Q: What is the starting design, and how does it sit?

A: It is a nanobody against an ANR family transcriptional regulator from Cedecea neteri, and it has no reliable pose.

Target: MAKIVEHAARNNFGQYAVGAGRAEREGQWLKAALLWRNAHASARDGACREWAEIRIAFCEKAKSRGWRGSHECQGV

Starting binder: DVQLQESGGGSVQAGGSLTLSCTASGLTSSYNGMGWYRQAPGKERELIATITNGGIPGYKDSVQGRFIITRDNTGDNTKSTVTLQMNRLKPEDTAVYYCNTLDLLSGSPTWGQGTRVTVSS

Modelled complex:
């Protein structure tokens, strides 16, 4: 947690968003949502914030429904 | 640099359907996906649909269930075609529609030219 925040703070929105996208593809919805929330806080304009908002909503919905894309394994 | 071209706009009666296309070229691994925005006269531009490089969509509530974003994932990582199927159109959907990639490393998006959609009652 703290390590991710420290490194991503040096890299801004893009680095959080890349990490969040990877987490989404791996079905790690809580991790993806947290990374998108950090991206949201780092966004420099409204378009990037809106992108993060939509992704946060999707990821939290996917987590609450238990959706994983594969049988509890990473690497979908 | 990334080049974006929207197409498919036009006029349609309420209740109708329209399909927008966006071709993007010059893509790099720094982009995490594509999105559709719209701007109605006198209003701020709003993001209404996203699709990740893995093909996972997301929608604003105002279009959820009526609009469908899809992405052509065939082969060439430097090019992509994204579509927005718009169903059950309403007059409030009247806007200029823009597609965009997100340059995730810079944090600033680049914009396409837009395509006008007019929905008459």
């Amino acid at each position: 947690m703290a390590k991710i925040v420290e490194h991503a703070a040096r890299n801004n929105f893009g680095q959080y968003a890349v990490g969040a996208g990877r987490a989404e593809r791996e079905g790690q919805w809580l991790k993806a949502a947290l990374l998108w929330r950090n991206a949201h806080a780092s966004a420099r304009d409204g378009a990037c914030r809106e992108w993060a908002e939509i992704r946060i909503a999707f990821c939290e919905k996917a987590k609450s429904r238990g959706w994983r894309g594969s049988h509890e394994c990473q690497g979908v | 640099d990334v080049q974006l071209q929207e197409s498919g706009g036009g006029s349609v009666q309420a209740g109708g359907s329209l399909t927008l296309s966006c071709t993007a070229s010059g893509l790099t691994s720094s982009y995490n996906g594509m999105g559709w925005y719209r701007q109605a006269p006198g209003k701020e531009r709003e993001l209404i649909a996203t699709i990740t490089n893995g093909g996972i969509p997301g929608y604003k509530d105002s279009v959820q269930g009526r609009f469908i974003i899809t992405r052509d994932n065939t082969g060439d990582n430097t090019k992509s075609t994204v579509t927005l199927q718009m169903n059950r159109l309403k007059p409030e959907d009247t806007a200029v529609y823009y597609c965009n990639t997100l340059d995730l490393l810079s944090g600033s998006p680049t914009w396409g030219q837009g395509t006008r959609v007019t929905v008459s009652s």

All structures and outcomes here are computed, not measured. Numbering runs sequentially along each chain. Mutated residues are the binder's, and the residues they contact are the target's. The reference is the best design so far.

Q: Is the binder predicted to be worse after Gly35Tyr/Tyr59Leu/Ser106Gly, one mutation in each CDR?

A: Yes, worse. It remains unplaced, so contacts cannot say why.

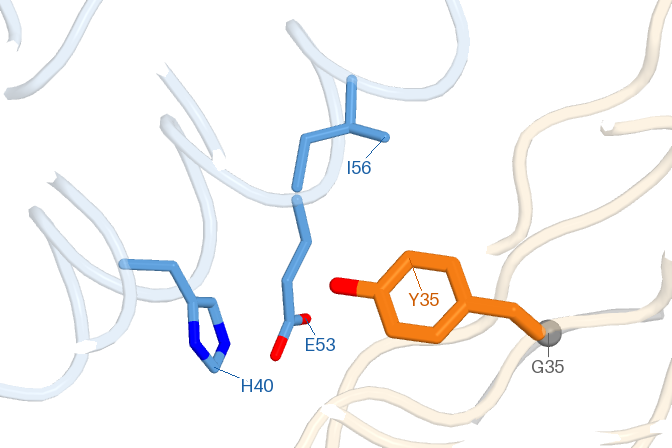
Gly35Tyr with target His40, Glu53 and Ile56, the old binder overlaid on the new pose; old side chains are gray, new ones orange and target residues blue. Each close-up shows one of several predicted models, with close polar atoms joined by dashes; only those that persist from model to model count as bonds in the text.

Q: Which way does Gly33Phe/Ile56Tyr, in CDR1 and CDR2, push predicted binding?

A: It stays about level. The added aromatic rings yield no dependable pose.

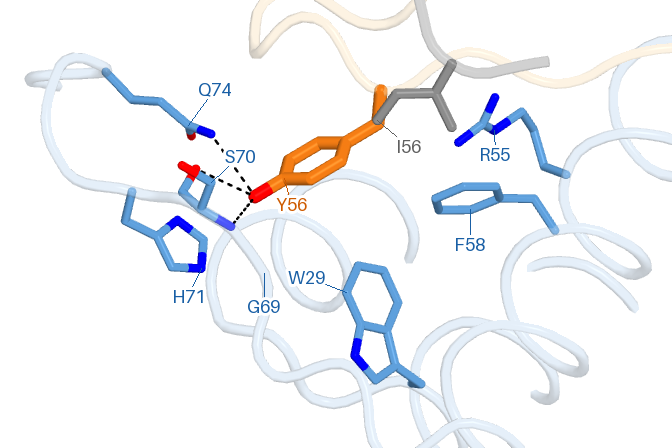
Ile56Tyr with target Trp29, Arg55 and Phe58.

Q: How does Thr50Tyr/Gly58Trp/Leu105Gln, in CDR2 and CDR3, compare with the reference?

A: It is predicted to bind worse, again without trustworthy contacts.

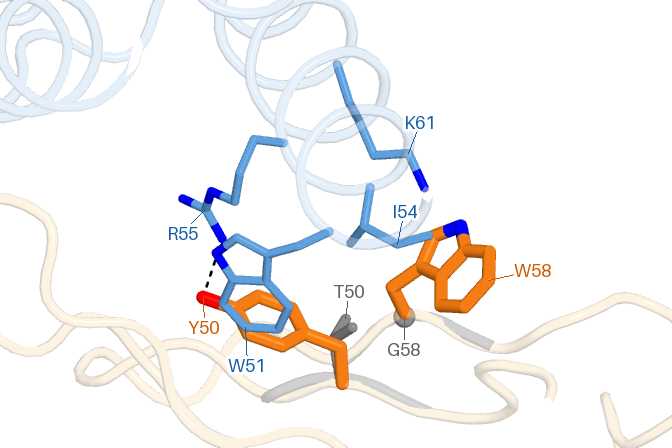
Thr50Tyr/Gly58Trp with target Trp51, Ile54 and Arg55, the old binder overlaid on the new pose.

Q: Is Asn32Asp/Pro57Thr/Gly107Ala, spread across the CDRs, expected to bind worse?

A: Yes. Its placement is too uncertain to suggest a cause.

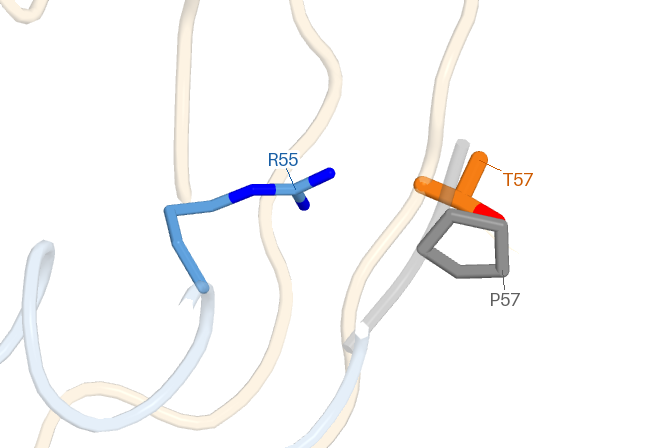
Pro57Thr with target Arg55.

Q: Where does Pro57Met/Leu102Arg, in CDR2 and CDR3, move modelled binding?

A: Essentially nowhere. The pose is unresolved, and the starting design remains the reference.

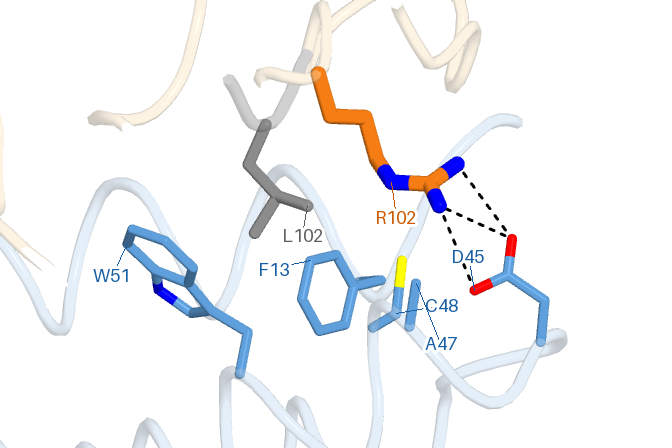
Leu102Arg with target Phe13, Asp45 and Trp51.

Q: How does Leu104Phe/Ser108Thr, both in CDR3, compare?

A: It is predicted to bind far better and becomes the reference. A credible pose appears, with Phe104 against target Ala17, Trp36 and Trp51. Thr108 makes no consistent contact, so the likely anchor is the ring, which suits this nonpolar, aromatic patch.

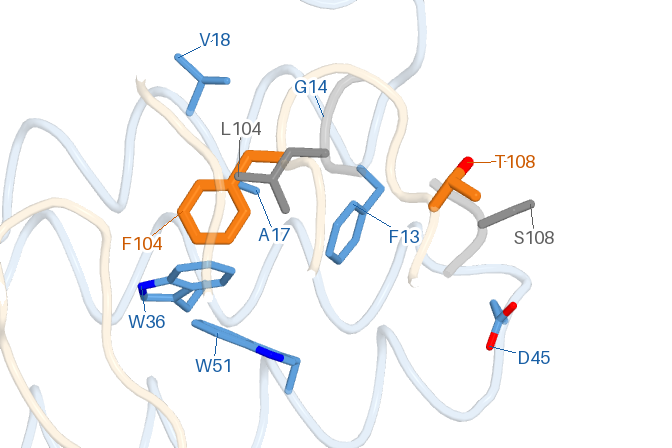
Leu104Phe/Ser108Thr with target Ala17, Trp36, Asp45 and Trp51.

Q: In CDR3, Asn100 grazes target Trp51 and Pro109 rests on Ala47. Is Asn100Trp/Pro109Ser predicted to be worse?

A: Yes. The binder docks differently, with Trp100 on target Leu34 and Ser109 brushing Lys31. The pair may fit the earlier pose poorly.

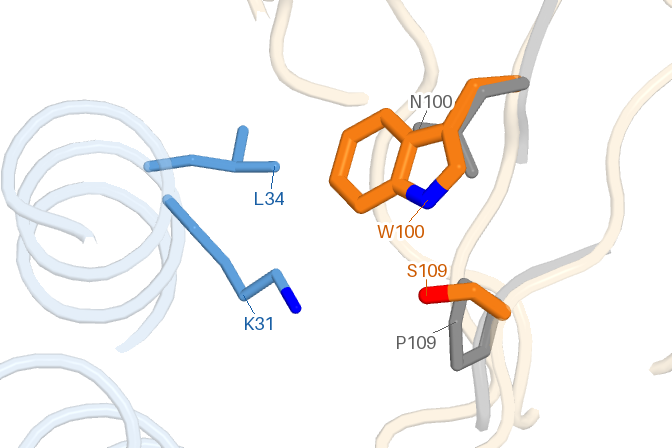
Asn100Trp/Pro109Ser with target Lys31 and Leu34, the old binder overlaid on the new pose.

Q: Tyr31 in CDR1 lies against target Val18, and Phe104 against Ala17 and both tryptophans. Which way does Tyr31Asp/Phe104Glu push predicted binding?

A: Sharply downward. Asp31 only skims target Arg25, and Glu104 keeps just Ala17. A carboxylate probably cannot replace the ring in that hydrophobic patch.

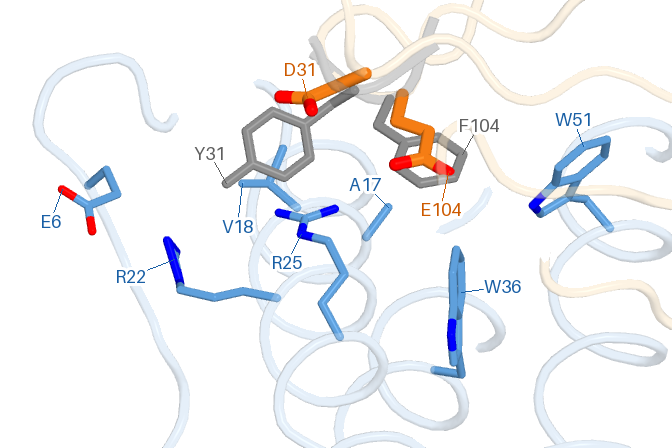
Tyr31Asp/Phe104Glu with target Ala17, Arg25, Trp36 and Trp51.

Q: Tyr31 contacts target Val18, while Ser106 has no stable partner. How does Tyr31Asp/Ser106Arg compare?

A: It is predicted to bind better and is carried forward. Asp31 keeps Val18 and forms a salt bridge with target Arg22, while Arg106 finds no lasting contact. Charge pairing plausibly helps, which also points to Glu104 as the previous mutant's problem.

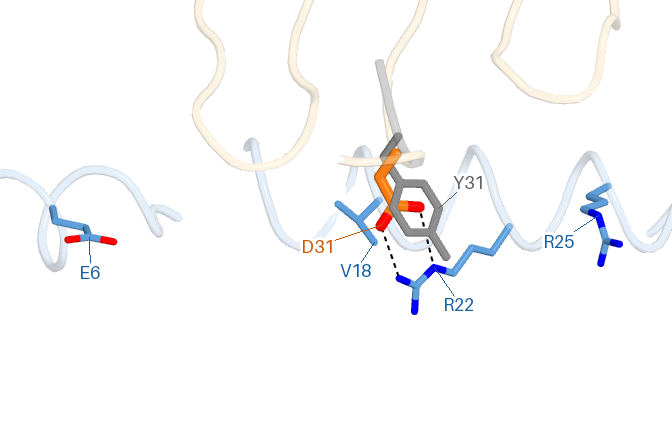
Tyr31Asp with target Val18, Arg22 and Arg25.

Q: Thr50 in CDR2 touches target Trp51 and Ile54 and hydrogen-bonds to Arg55. Asn100 now hydrogen-bonds to Trp51, and Pro109 meets Ala47. Is Thr50Trp/Asn100Trp/Pro109Ser expected to be worse?

A: No, better, and it becomes the reference. Trp50 covers target Trp51 and Ile54, Trp100 covers Ala47 and Trp51, and Ser109 lightly touches Asp45, Ala47 and Cys48. Binder Thr52 also reaches Trp51. Aromatic packing seems to outweigh the lost hydrogen bonds and Arg22 salt bridge. Asn100Trp/Pro109Ser fared worse earlier, so Trp50 may make the difference, though the reference has also changed.

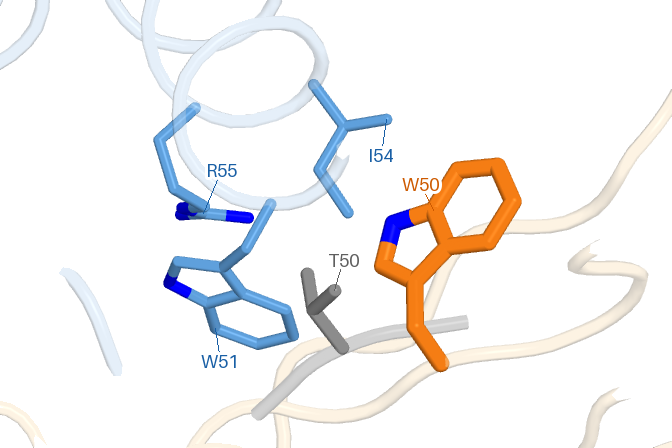
Thr50Trp with target Trp51, Ile54 and Arg55.

Q: In CDR2, Ile51 grazes target Trp51 and Thr52 sits against it. Where does Ile51Leu/Thr52Ile move predicted binding?

A: Steeply down. Leu51 still grazes it, but Ile52 lies against target Gly21 and Glu24, and binder Phe104 loses Trp51. Disturbing that aromatic cluster is a likely cost.

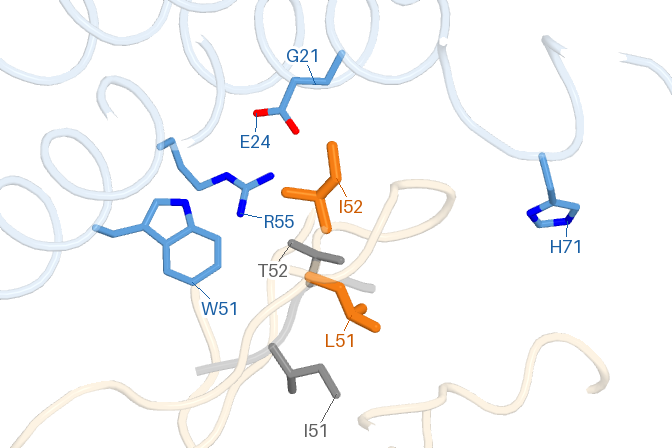
Ile51Leu/Thr52Ile with target Gly21, Glu24 and Trp51.

Q: Gly54 brushes target Glu72, Ile56 contacts Phe58 and Glu72, and Gly107 skims Phe13 and Cys48. How does Gly54Trp/Ile56His/Gly107Leu compare?

A: It is predicted to bind far worse. Trp54 reaches target Gly21, Glu24 and Arg25, His56 meets Trp29 and Phe58, and Leu107 presses on Phe13 and Cys48. The pose shifts, with binder Trp100 losing Ala47 and Leu102 losing Phe13. The added bulk may displace CDR3.

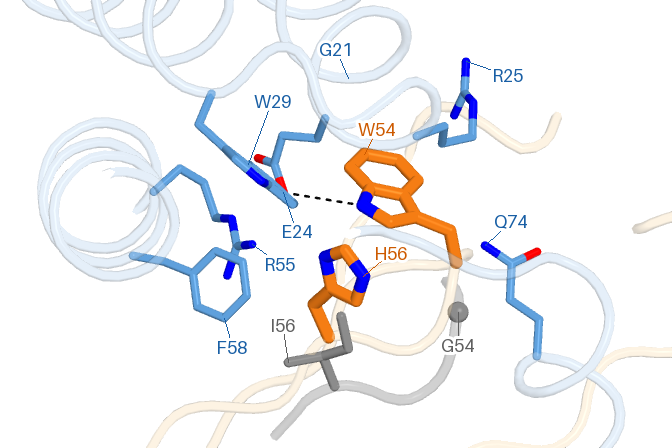
Gly54Trp/Ile56His with target Glu24, Arg25, Trp29 and Phe58.

Q: Asp31 now pairs with target Arg25 and, like Leu105, touches Val18. Ile51 grazes target Trp51. Is Asp31Tyr/Ile51Leu/Leu105Trp predicted to be worse?

A: Yes, far worse. Tyr31 contacts target Val18 and Val76, Trp105 spreads over Gly14, Gln15 and Val18, and Leu51 changes little. The salt bridge goes, and binder Phe104 loses Trp36, Leu102 loses Phe13 and Ile56 loses Phe58. The new contacts apparently cannot repay those losses.

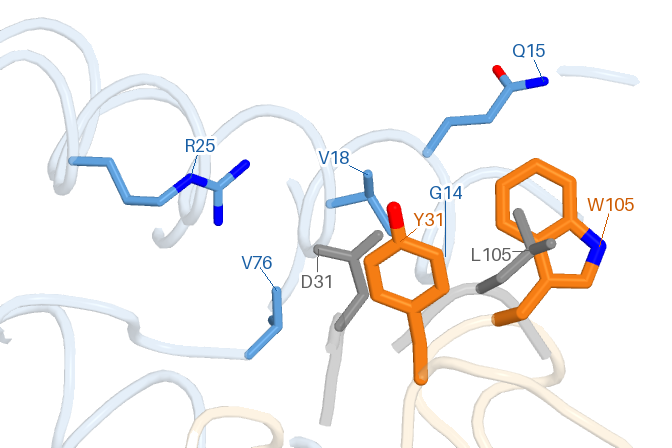
Asp31Tyr/Leu105Trp with target Gly14, Val18, Arg25 and Val76.

Q: Phe104 occupies its aromatic patch, and Arg106 has no fixed partner. Which way does Phe104Gly/Arg106Ser push modelled binding?

A: Strongly downward, and the pose becomes unreliable. Earlier designs docked with Ser106, so removing the ring is the probable cause.

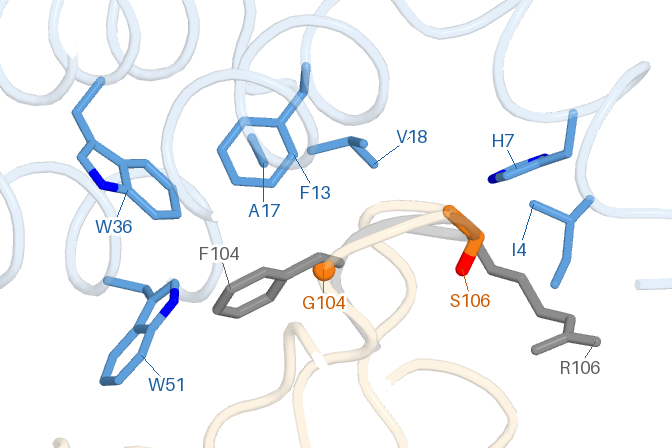
Phe104Gly/Arg106Ser with target Ala17, Trp36 and Trp51.

Q: Gly33 skims target Trp51, which Phe104 contacts along with Ala17 and Trp36. How does Gly33Arg/Phe104Tyr compare?

A: It is predicted to bind far worse, in a shifted pose. Arg33 hydrogen-bonds to the backbone of target Gly75 and Val76 but sits near Arg25, whose salt bridge to binder Asp31 breaks. Tyr104 hydrogen-bonds to Trp51 but loses Trp36. Charge repulsion, the added hydroxyl or both could be responsible.

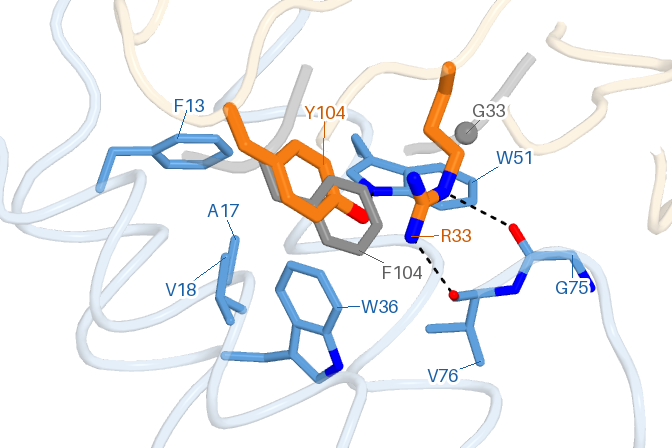
Gly33Arg/Phe104Tyr with target Trp36, Trp51, Gly75 and Val76.

Q: With Phe104 on that same patch and Arg106 free, is Phe104Leu/Arg106Lys expected to be worse?

A: Yes. Leu104 touches target Phe13 and Trp51 but misses Ala17 and Trp36, and Lys106 brushes Asn11. Binder Ser109 gains hydrogen bonds to Asp45, but the Arg25 salt bridge is lost. Leucine probably fills the patch less fully than phenylalanine.

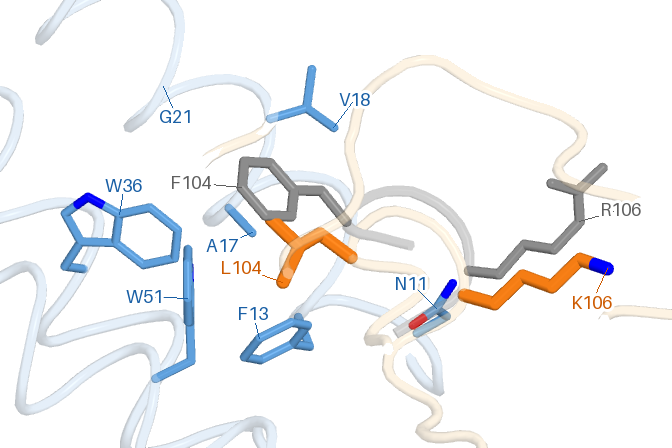
Phe104Leu/Arg106Lys with target Asn11, Phe13, Trp36 and Trp51.

Q: Ile56 contacts target Phe58 and Glu72, and Gly107 skims Phe13 and Cys48. Where does Ile56His/Gly107Tyr move predicted binding?

A: Far downward. His56 keeps only Phe58, while Tyr107 lies on Phe13 and Cys48 and hydrogen-bonds to the Arg44 backbone. The contacts do not explain so large a drop. Both mutants combining His56 with a bulky residue 107 fare badly, so either change could be at fault.

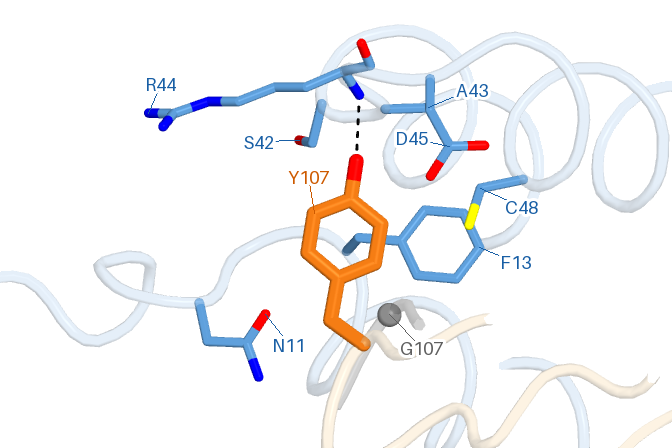
Gly107Tyr with target Phe13, Arg44 and Cys48.

Q: Gly54 brushes target Glu72, Leu105 touches Val18, and Arg106 is unpartnered. How does Gly54Asn/Leu105Glu/Arg106Tyr compare?

A: It is predicted to bind comparably, so the reference stays. Asn54 hydrogen-bonds to target Ser70, Glu105 meets Arg10, and Tyr106 makes backbone hydrogen bonds with Asn11 and Arg44. These may offset the lost Val18 contact.

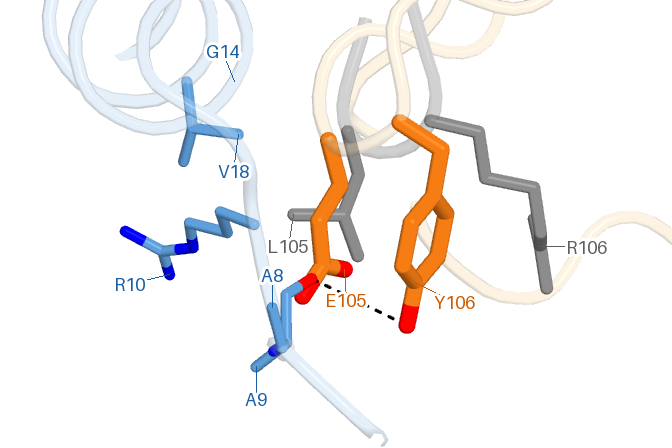
Leu105Glu/Arg106Tyr with target Arg10, Gly14 and Val18.

Q: Which design is best overall?

A: The one carrying Tyr31Asp/Thr50Trp/Asn100Trp/Leu104Phe/Ser106Arg/Ser108Thr/Pro109Ser. It has a confidently modelled interface and is predicted to bind far better than the start.

Final binder: DVQLQESGGGSVQAGGSLTLSCTASGLTSSDNGMGWYRQAPGKERELIAWITNGGIPGYKDSVQGRFIITRDNTGDNTKSTVTLQMNRLKPEDTAVYYCWTLDFLRGTSTWGQGTRVTVSS

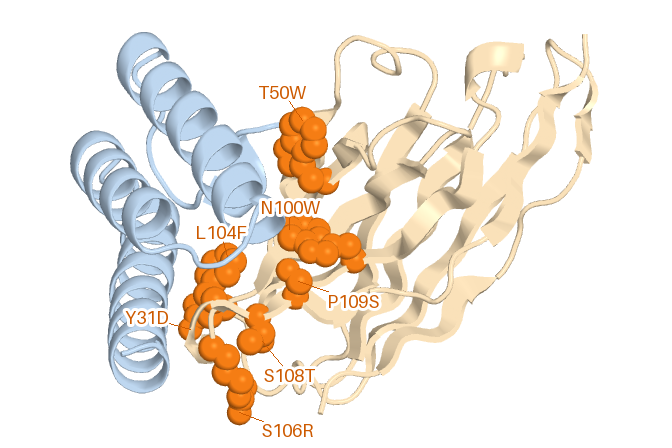
The whole final complex, with the target pale blue, the binder pale orange and side chains that differ from the start as orange spheres.

Q: What does this target want from a binder?

A: The predictions favor hydrophobic packing on its helices, centered on target Trp51. Binder Trp50, Thr52, Trp100, Leu102 and Phe104 surround that residue. Phenylalanine at 104, which also reaches target Ala17 and Trp36, has the strongest support: every mutant replacing it is predicted to bind worse, though each carries a second mutation.

Around this core, the favored design has an acidic residue at 31 facing the target's arginines, Ile56 on target Phe58 and Leu105 on Val18. In the framework, Tyr37 and Leu47 meet target Glu50, and Trp111 meets Ala47. Position 106 appears more permissive.

On less certain evidence from combined mutations, the predictions discourage arginine at 33, Leu51 with or without Ile52, histidine at 56, tryptophan at 54 or 105, and bulk at 107. Extra contacts seem to help little when they pull the aromatic core out of place.